# Mutating a nanobody against a MarR family regulator

The target, a bacterial MarR family transcriptional regulator: MELDNCINYLLSTSQNRVFKHFKSLLSPYNITPAEYGVLNCLINSNLNTPKAIGNTLNLEPSTISGILDKMSKKDLITRQTDNENRRTVLINSTNKAKDLWPTLEKKAYQLNNHYFANLTNEETVVFKKILLKINKTTF

The starting nanobody: QVQLQESGGGLVQAGGSLRLSCKASGIFLRNYIVTWYRQAPGKERELVALIDQEGITVTVDSVKGRFTISRDNVQNTVYLEMNNLKPEDTAVYYCNALTIRRNAEYWGQGTQVTVSS

This is the structural model for those sequences.
């Protein structure tokens, strides 16, 4: 099977190009693409537990924990124990993160505009649907 | 819990019209890519139309110009308006809701559409 026909390498090479680009757009603000994803969960999706964030971003619990630790040190998030369930940690964005968020959103739109410029609206939506279906395919 | 309920199917003569509804409970459809699929007897399920979270729609070529997908956020319902129906549109129509949030996907049970000659 040629690499051009291998789903693993079609996805990984495309992801690597897009990731490097997003990283460069966010680096002036000391934000990584992973940290942007966590802030999006908190601010846009009201997903405020490590489990919900990890499931959304398709990341292992240890990876999410490490990202959250770094974000806490940057004063981007805070943690608290849920009063109703002491084993549950709730994640909140700080005022620093909320103040920065409109700028970060502009960078995410800039990234999308760059890669979708040569696609129709239909192609863009189908592409998004296909990627989400891959995430639901069990193995 | 989460449920998607399709309705509006039935028997119609060729050239006729139907409007399918997909009403959700337990979720807000505005947060999902909502897709209508159909499956005719002995055939694989096929995508018919979808609407994304920003309201952008896609309709497959075989039904383009005849079918229109839309969303009503107040009623929490996605519609498929089907016009100029043909016998080959006969199928069970399924509603699907899909999102990256919690990696969630939901299916309805389907509604039968039968188009007679």
């Amino acid at each position: 099977m040629e690499l051009d026909n291998c789903i693993n390498y079609l996805l990984s090479t495309s992801q690597n190009r897009v990731f490097k680009h997003f990283k460069s757009l966010l680096s002036p603000y000391n934000i990584t693409p992973a940290e942007y994803g966590v802030l999006n969960c908190l601010i846009n999706s009201n997903l405020n537990t490590p489990k919900a964030i990890g499931n959304t971003l398709n990341l292992e619990p240890s990876t999410i924990s490490g990202i959250l630790d770094k974000m806490s040190k940057k004063d981007l998030i805070t943690r608290q124990t849920d009063n109703e369930n002491r084993r549950t940690v709730l994640i909140n964005s700080t005022n620093k993160a909320k103040d920065l968020w409109p700028t970060l959103e502009k960078k995410a739109y800039q990234l999308n505009n760059h890669y979708f410029a040569n696609l129709t609206n239909e192609e863009t939506v189908v592409f998004k649907k296909i990627l989400l279906k891959i995430n639901k395919t069990t193995f | 819990q989460v449920q998607l309920q399709e309705s509006g199917g039935g028997l119609v003569q060729a050239g006729g019209s139907l409007r399918l509804s997909c009403k959700a409970s337990g979720i807000f459809l505005r947060n999902y890519i909502v897709t209508w699929y159909r499956q005719a007897p002995g055939k694989e399920r096929e995508l018919v139309a979808l609407i994304d979270q920003e309201g952008i729609t896609v309709t497959v070529d075989s039904v383009k110009g005849r079918f229109t997908i839309s969303r009503d956020n107040v009623q929490n319902t996605v519609y498929l308006e089907m016009n100029n129906l043909k016998p080959e549109d006969t199928a069970v129509y399924y509603c699907n809701a899909l999102t990256i949030r919690r990696n969630a996907e939901y299916w309805g049970q389907g509604t039968q559409v039968t188009v007679s000659s």

The site was helical, centred on the target stretch from N121 to K136, where lysines lie among hydrophobic residues. Nanobody CDR2 lay over target V125 and K128, while CDR1 and the framework met K129. CDR3 covered target L132 and K136 and reached across to S45 and T56.

Residues are numbered sequentially along each chain, not by an antibody scheme, and all mutations are in the nanobody. The structures and binding effects are model predictions, and experiments might show something different.

## Design 1: I33L and V58A

I33L with V58A was predicted to improve binding over the start. In CDR1, leucine kept isoleucine's contacts with target K128 and K129 and also reached L132. In CDR2, the smaller alanine gave up target V125 and V126 but stayed against E122. Better hydrophobic fit at position 33 may have helped, though neither mutation was tested alone. This became the running best.

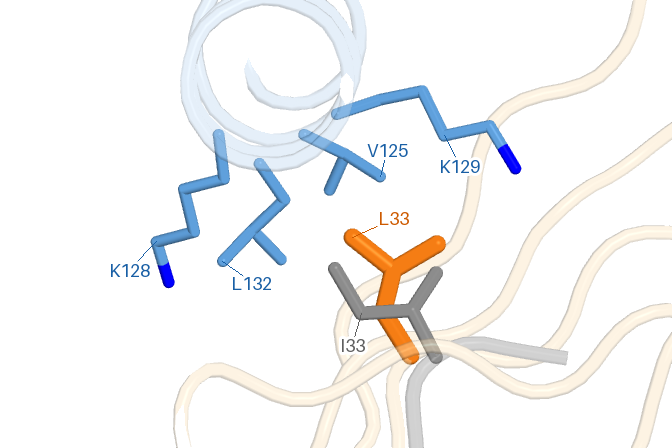
I33L near target K128, K129 and L132, with the old side chain gray, the new one orange and target residues blue. Here and below, any dashes link polar atoms that lie close in one sampled model; the discussion ignores those that don't recur across predictions.

## Design 2: D52V and E54R

The calculation strongly disfavored D52V with E54R, and no reliable complex emerged. In CDR2, D52 had formed a salt bridge with target K128, which E54 only grazed. Removing both acids and placing arginine near that lysine probably spoiled the charge match.

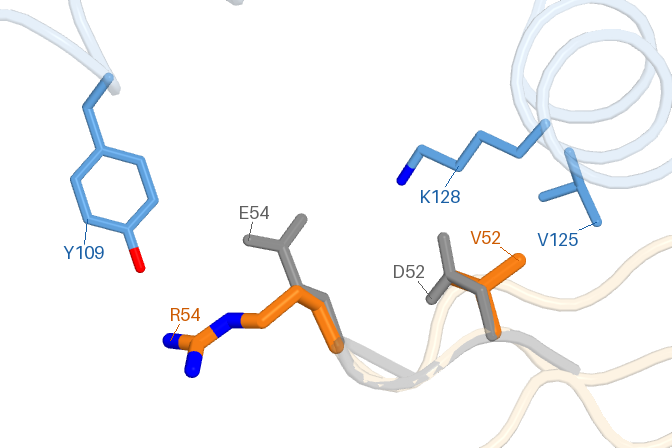
D52V and E54R, overlaid on the earlier pose, near target V125 and K128.

## Design 3: L98W and R101K

L98W with R101K ranked far lower than the running best, and its placement was uncertain. In CDR3, L98 had rested against target K129, L132 and K136, and R101 against S45. Tryptophan may have been too bulky, while lysine keeps arginine's charge but lacks its flat, hydrogen-bonding guanidinium group.

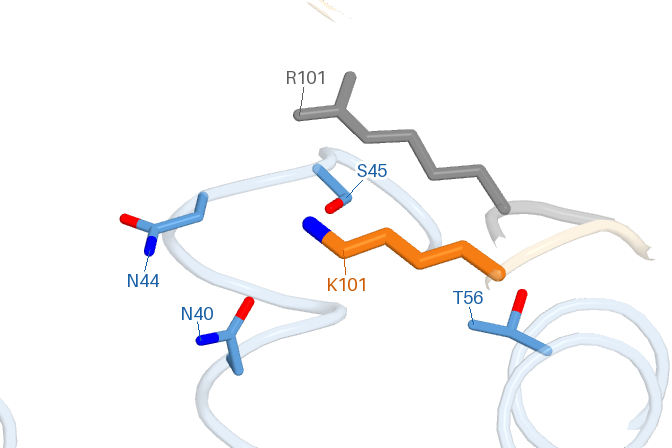
R101K, overlaid on the earlier pose, near target S45 and T56.

## Design 4: L98E and I100F

Together, L98E and I100F were predicted to be helpful. Glutamate kept leucine's contact with target L132 and formed salt bridges with K129 and K136. I100 had only brushed the target, whereas phenylalanine lay against K128, L131 and L132. Nanobody E105 also gained a salt bridge with target K136, although N96 lost its hydrogen bond to K129. Charge pairing and fuller hydrophobic coverage plausibly both contributed, and the pair joined the running best.

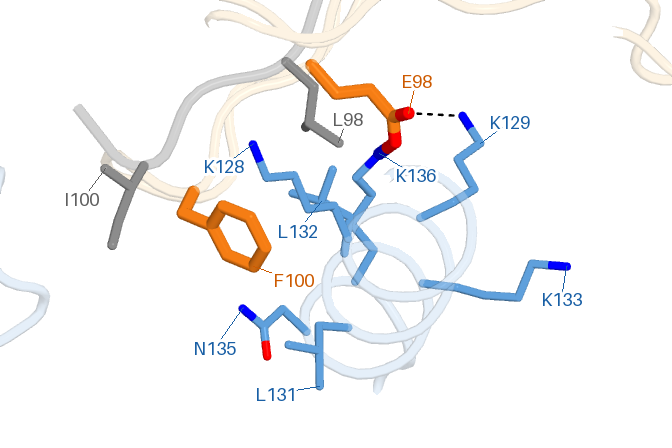
L98E and I100F beside target K128, K129, L131, L132 and K136.

## Design 5: R101S and E105D

R101S with E105D was predicted to impair binding severely. Yet serine still touched target T56, and aspartate kept the salt bridge with K136. Nearby, nanobody F100 shifted from target K128 toward N135, and N103 lost its packing against N135. These modest changes do not readily explain so large a drop.

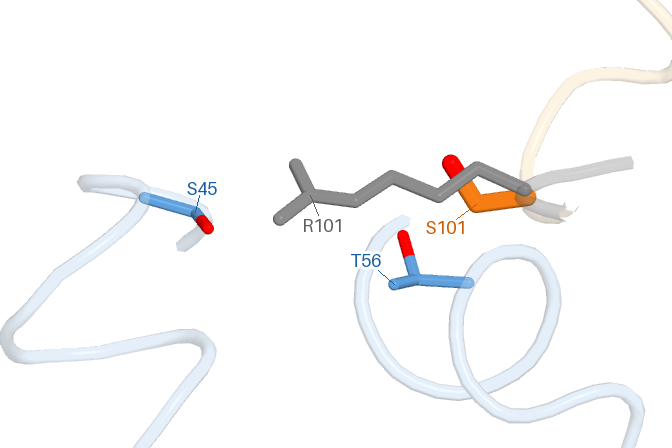
R101S near target S45 and T56.

## Design 6: R102S and E105D

Combining R102S with E105D also ranked much lower. R102 had leaned on target N55, but serine merely skimmed K136. This time D105 lacked the salt bridge with target K136, and nanobody N103 again loosened from N135. The shorter side chains may have left CDR3 poorly anchored.

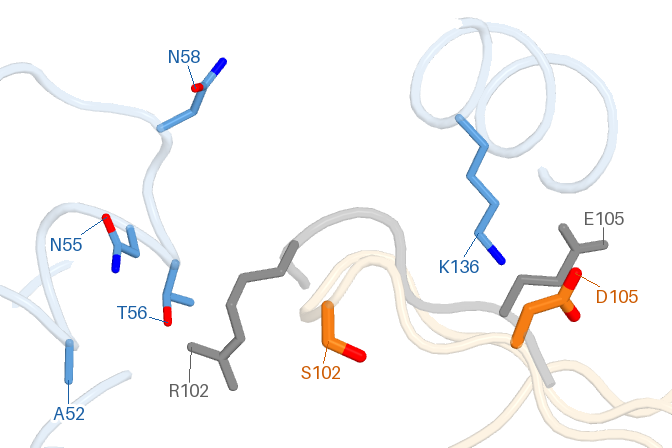
R102S and E105D near target N55, T56 and K136.

## Design 7: L33V and D52G

L33V with D52G was heavily disfavored and gave no trustworthy binding arrangement. L33 had contacted target K129 and L132, which the shorter valine might struggle to reach. Glycine could supply neither D52's salt bridge with target K128 nor its side-chain contact with V125.

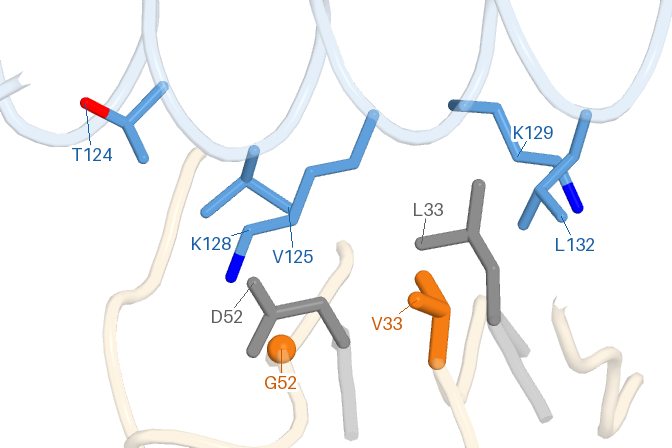
L33V and D52G near target V125, K128, K129 and L132.

## Design 8: L33Y and F100L

The L33Y and F100L design ranked lower than the running best. Tyrosine kept target L132 but traded K129 for K128, and nanobody Y37 lost its hydrogen bond to K129 as N96 regained one. Leucine at position 100 held only target L132, suggesting that the ring had been needed to span K128 and L131.

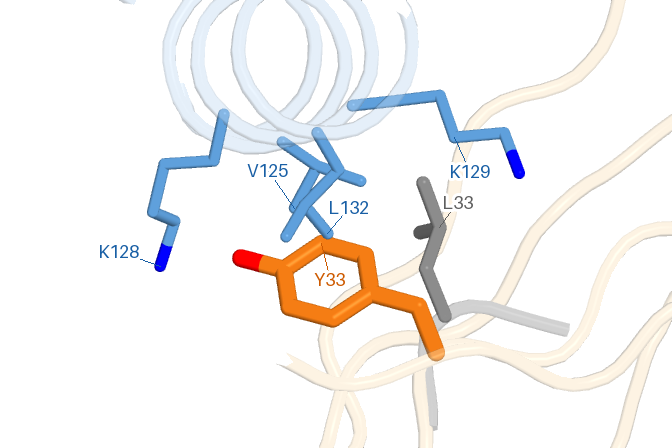
L33Y beside target K128, K129 and L132.

## Design 9: D52W and Q53Y

D52W with Q53Y was predicted to be very harmful, and the complex could not be modelled reliably. Both original residues had engaged target K128, D52 through a salt bridge and Q53 through a hydrogen bond. The aromatic replacements removed the negative charge and may have crowded the helix.

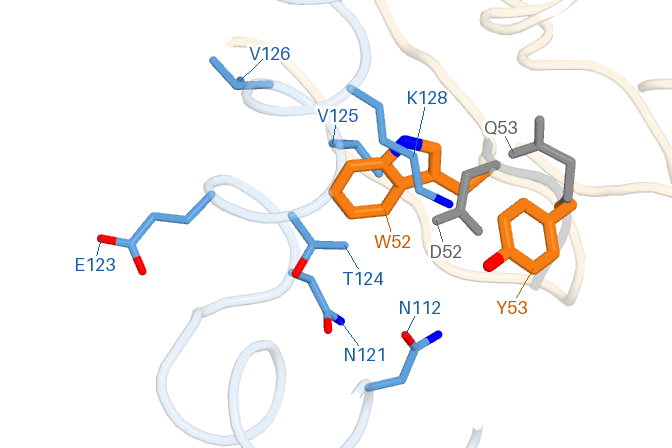
D52W and Q53Y, overlaid on the earlier pose, near target T124, V125 and K128.

## Design 10: I51M and T57N

The calculation favored I51M with T57N. Position 51 had no persistent target contact before or after, and position 57 stayed peripheral, grazing target N121 and now V125. Neighbouring nanobody I56 gained contact with target T124, while K64 lost a salt bridge with E122. The mutated residues' contacts do not explain the gain, though CDR2 may have settled differently. Both mutations were carried into the running best.

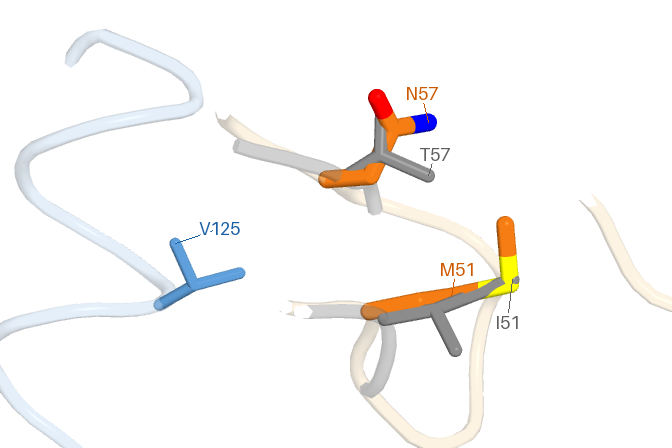
I51M and T57N with target V125.

## Design 11: T35K and D52V

T35K with D52V ranked far lower, with no dependable placement on the target. In CDR1, T35 had hydrogen-bonded to target K129, so lysine there probably brought like charges together. Valine again removed the acid that paired with target K128.

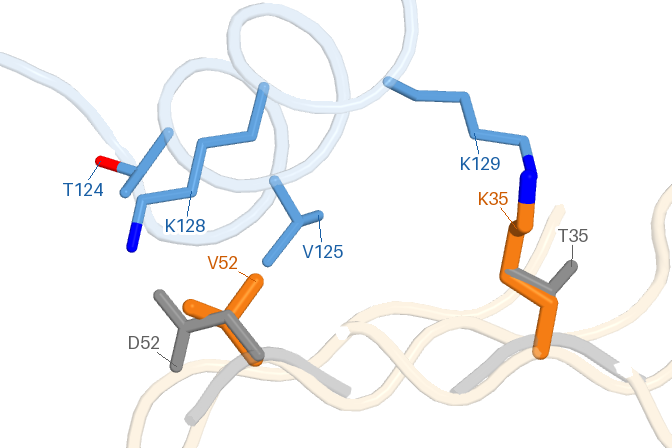
T35K and D52V, overlaid on the earlier pose, near target K128 and K129.

## Design 12: E98V and R101H

A large loss of binding was predicted for E98V with R101H, and the complex was poorly defined. Valine could not reproduce E98's salt bridges with target K129 and K136. R101 had been hydrogen-bonding to target S45 and touching T56, a reach that histidine probably could not match.

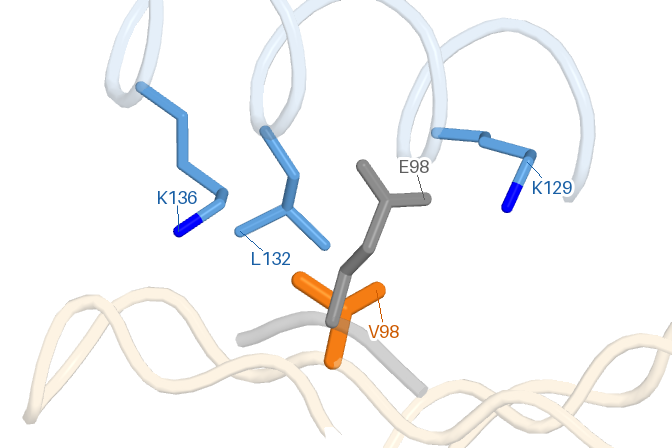
E98V near target K129, L132 and K136.

## Design 13: I56E and R102K

I56E with R102K was strongly disfavored, leaving the nanobody's position unresolved. Nanobody I56 had covered target N121, T124 and V125, where a carboxylate would probably be costly to bury. Lysine preserved R102's charge but may not have reproduced its contact with target N55.

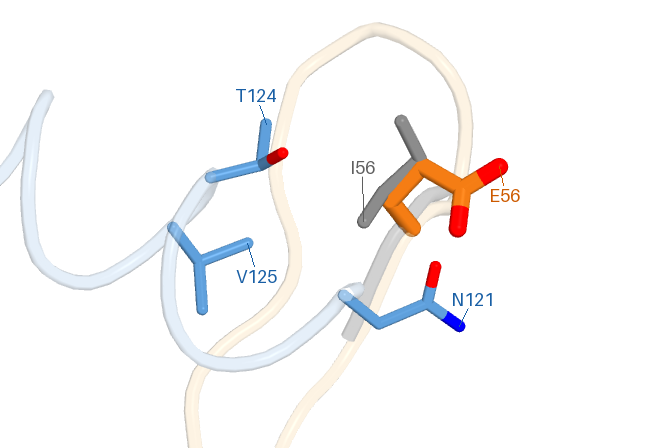
I56E, overlaid on the earlier pose, near target N121, T124 and V125.

## Design 14: A58G and F100I

A58G with F100I was predicted to impair binding. Glycine lacked the methyl group that had met target E122. Isoleucine only brushed target T56 and L132, abandoning K128 and L131, and nanobody E105 lost its salt bridge with K136. As in design 8, an aliphatic residue seemed unable to cover the ring's patch.

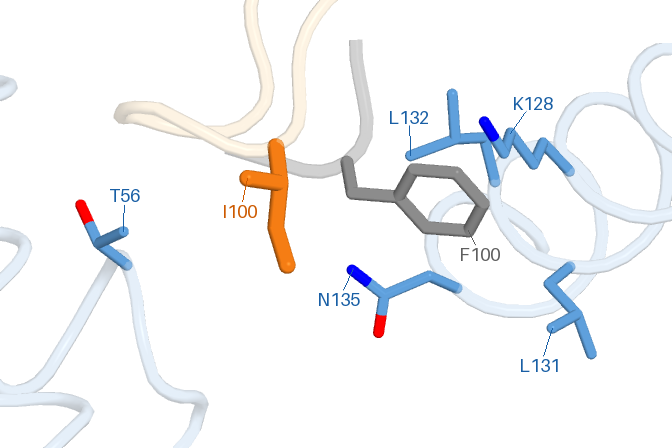
F100I near target T56, K128, L131 and L132.

## Design 15: F100S and N103E

F100S and N103E together ranked much lower. Serine retained only a glancing contact with target L132. N103 had hydrogen-bonded to and rested against target N135, whereas glutamate made no lasting contact. An added acid evidently offered little without a partner, even near target lysines.

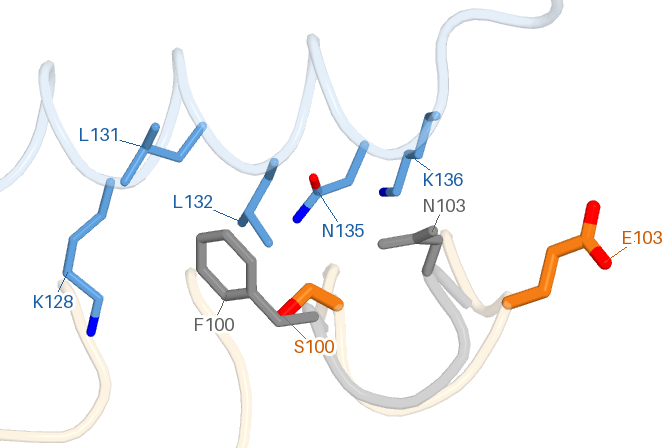
F100S and N103E near target L131, L132, N135 and K136.

## Design 16: I56L and E105G

I56L with E105G was predicted to be markedly harmful. Leucine preserved isoleucine's contacts with target N121, T124 and V125. Glycine, however, lost the salt bridge with target K136, and nanobody F100 slipped off K128. The contacts point toward E105G as the likelier cause, without isolating it.

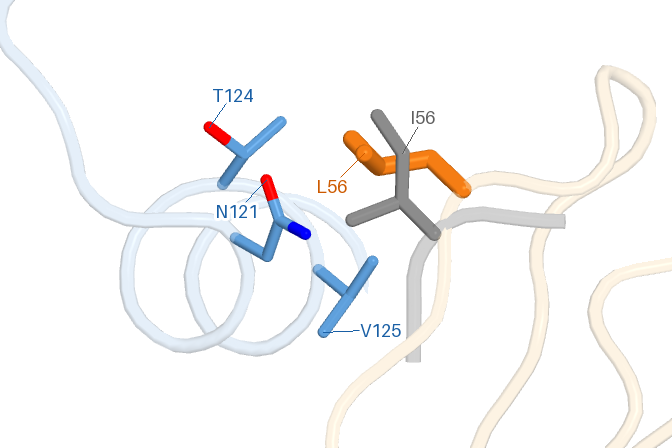
I56L beside target N121, T124 and V125.

## Design 17: E98K and R101L

The calculation ranked E98K with R101L far lower and found no convincing complex. Lysine put a positive charge where glutamate had bridged target K129 and K136, probably causing repulsion. Leucine's side chain could not replace R101's hydrogen bond to target S45.

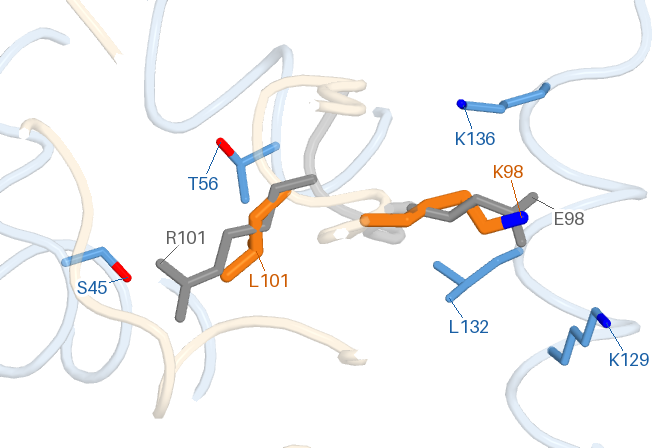
E98K and R101L near target S45, T56, K129 and K136.

## Design 18: Q53E and R101Y

Q53E with R101Y was predicted to weaken binding greatly, and its binding geometry was unclear. Q53 had by now only grazed target K128. An acid there might have suited the lysine, but any benefit could have been masked by rigid tyrosine replacing R101 beside target S45 and T56.

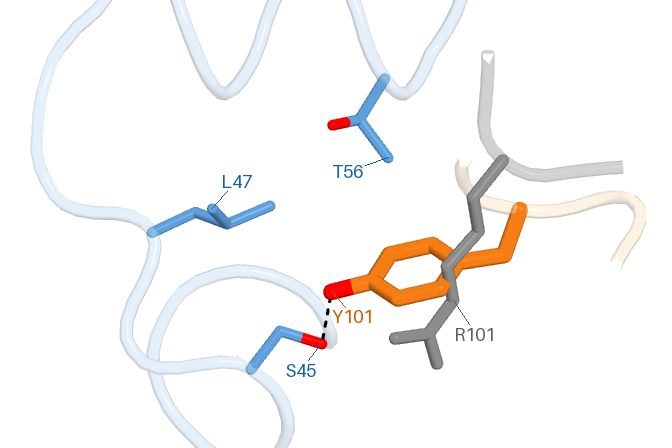
R101Y, overlaid on the earlier pose, near target S45, L47 and T56.

## The final nanobody

Design 10 was the overall best, carrying I33L, I51M, T57N, V58A, L98E and I100F. It ranked far higher than the start, and its interface was predicted with confidence, although nanobody D61 sat close to the like-charged target E122.

Its sequence: QVQLQESGGGLVQAGGSLRLSCKASGIFLRNYLVTWYRQAPGKERELVALMDQEGINATVDSVKGRFTISRDNVQNTVYLEMNNLKPEDTAVYYCNAETFRRNAEYWGQGTQVTVSS

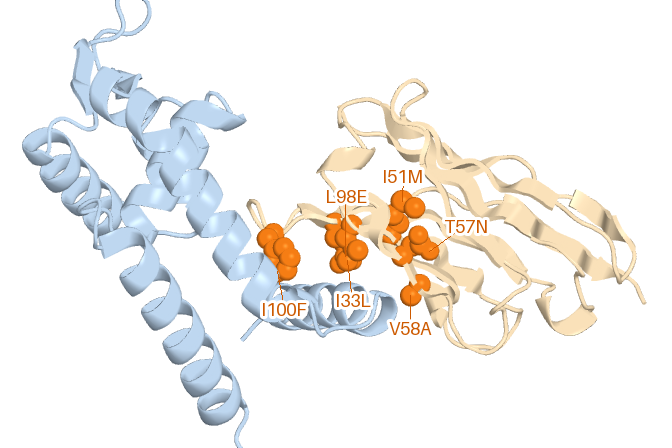
The final complex, with the target pale blue, the nanobody pale orange and side chains that differ from the start as orange spheres.

## What this target wants from a binder

The predictions favor acidic partners for the target's lysines: nanobody D52 for K128, E98 for K129 and K136, and E105 for K136. Nanobody T35 and Y37 add hydrogen bonds to target K129.

Between these charges, the calculation favors well-fitted hydrophobic side chains. Nanobody F100 spans target K128, L131 and L132, L33 meets L132, L50 and I56 cover V125, and the small A58 sits against E122. At the edge, the preferred CDR3 keeps R101 for target S45 and T56, R102 for N55, and N103 for N135.

The predictions argue against removing D52, shortening E105, shrinking F100, placing lysine at position 35 or 98, or putting an acid at 56. Every design that replaced R101 also ranked far lower, even with lysine. Because mutations always came in pairs, these preferences are inferences, strongest where different pairings gave the same result.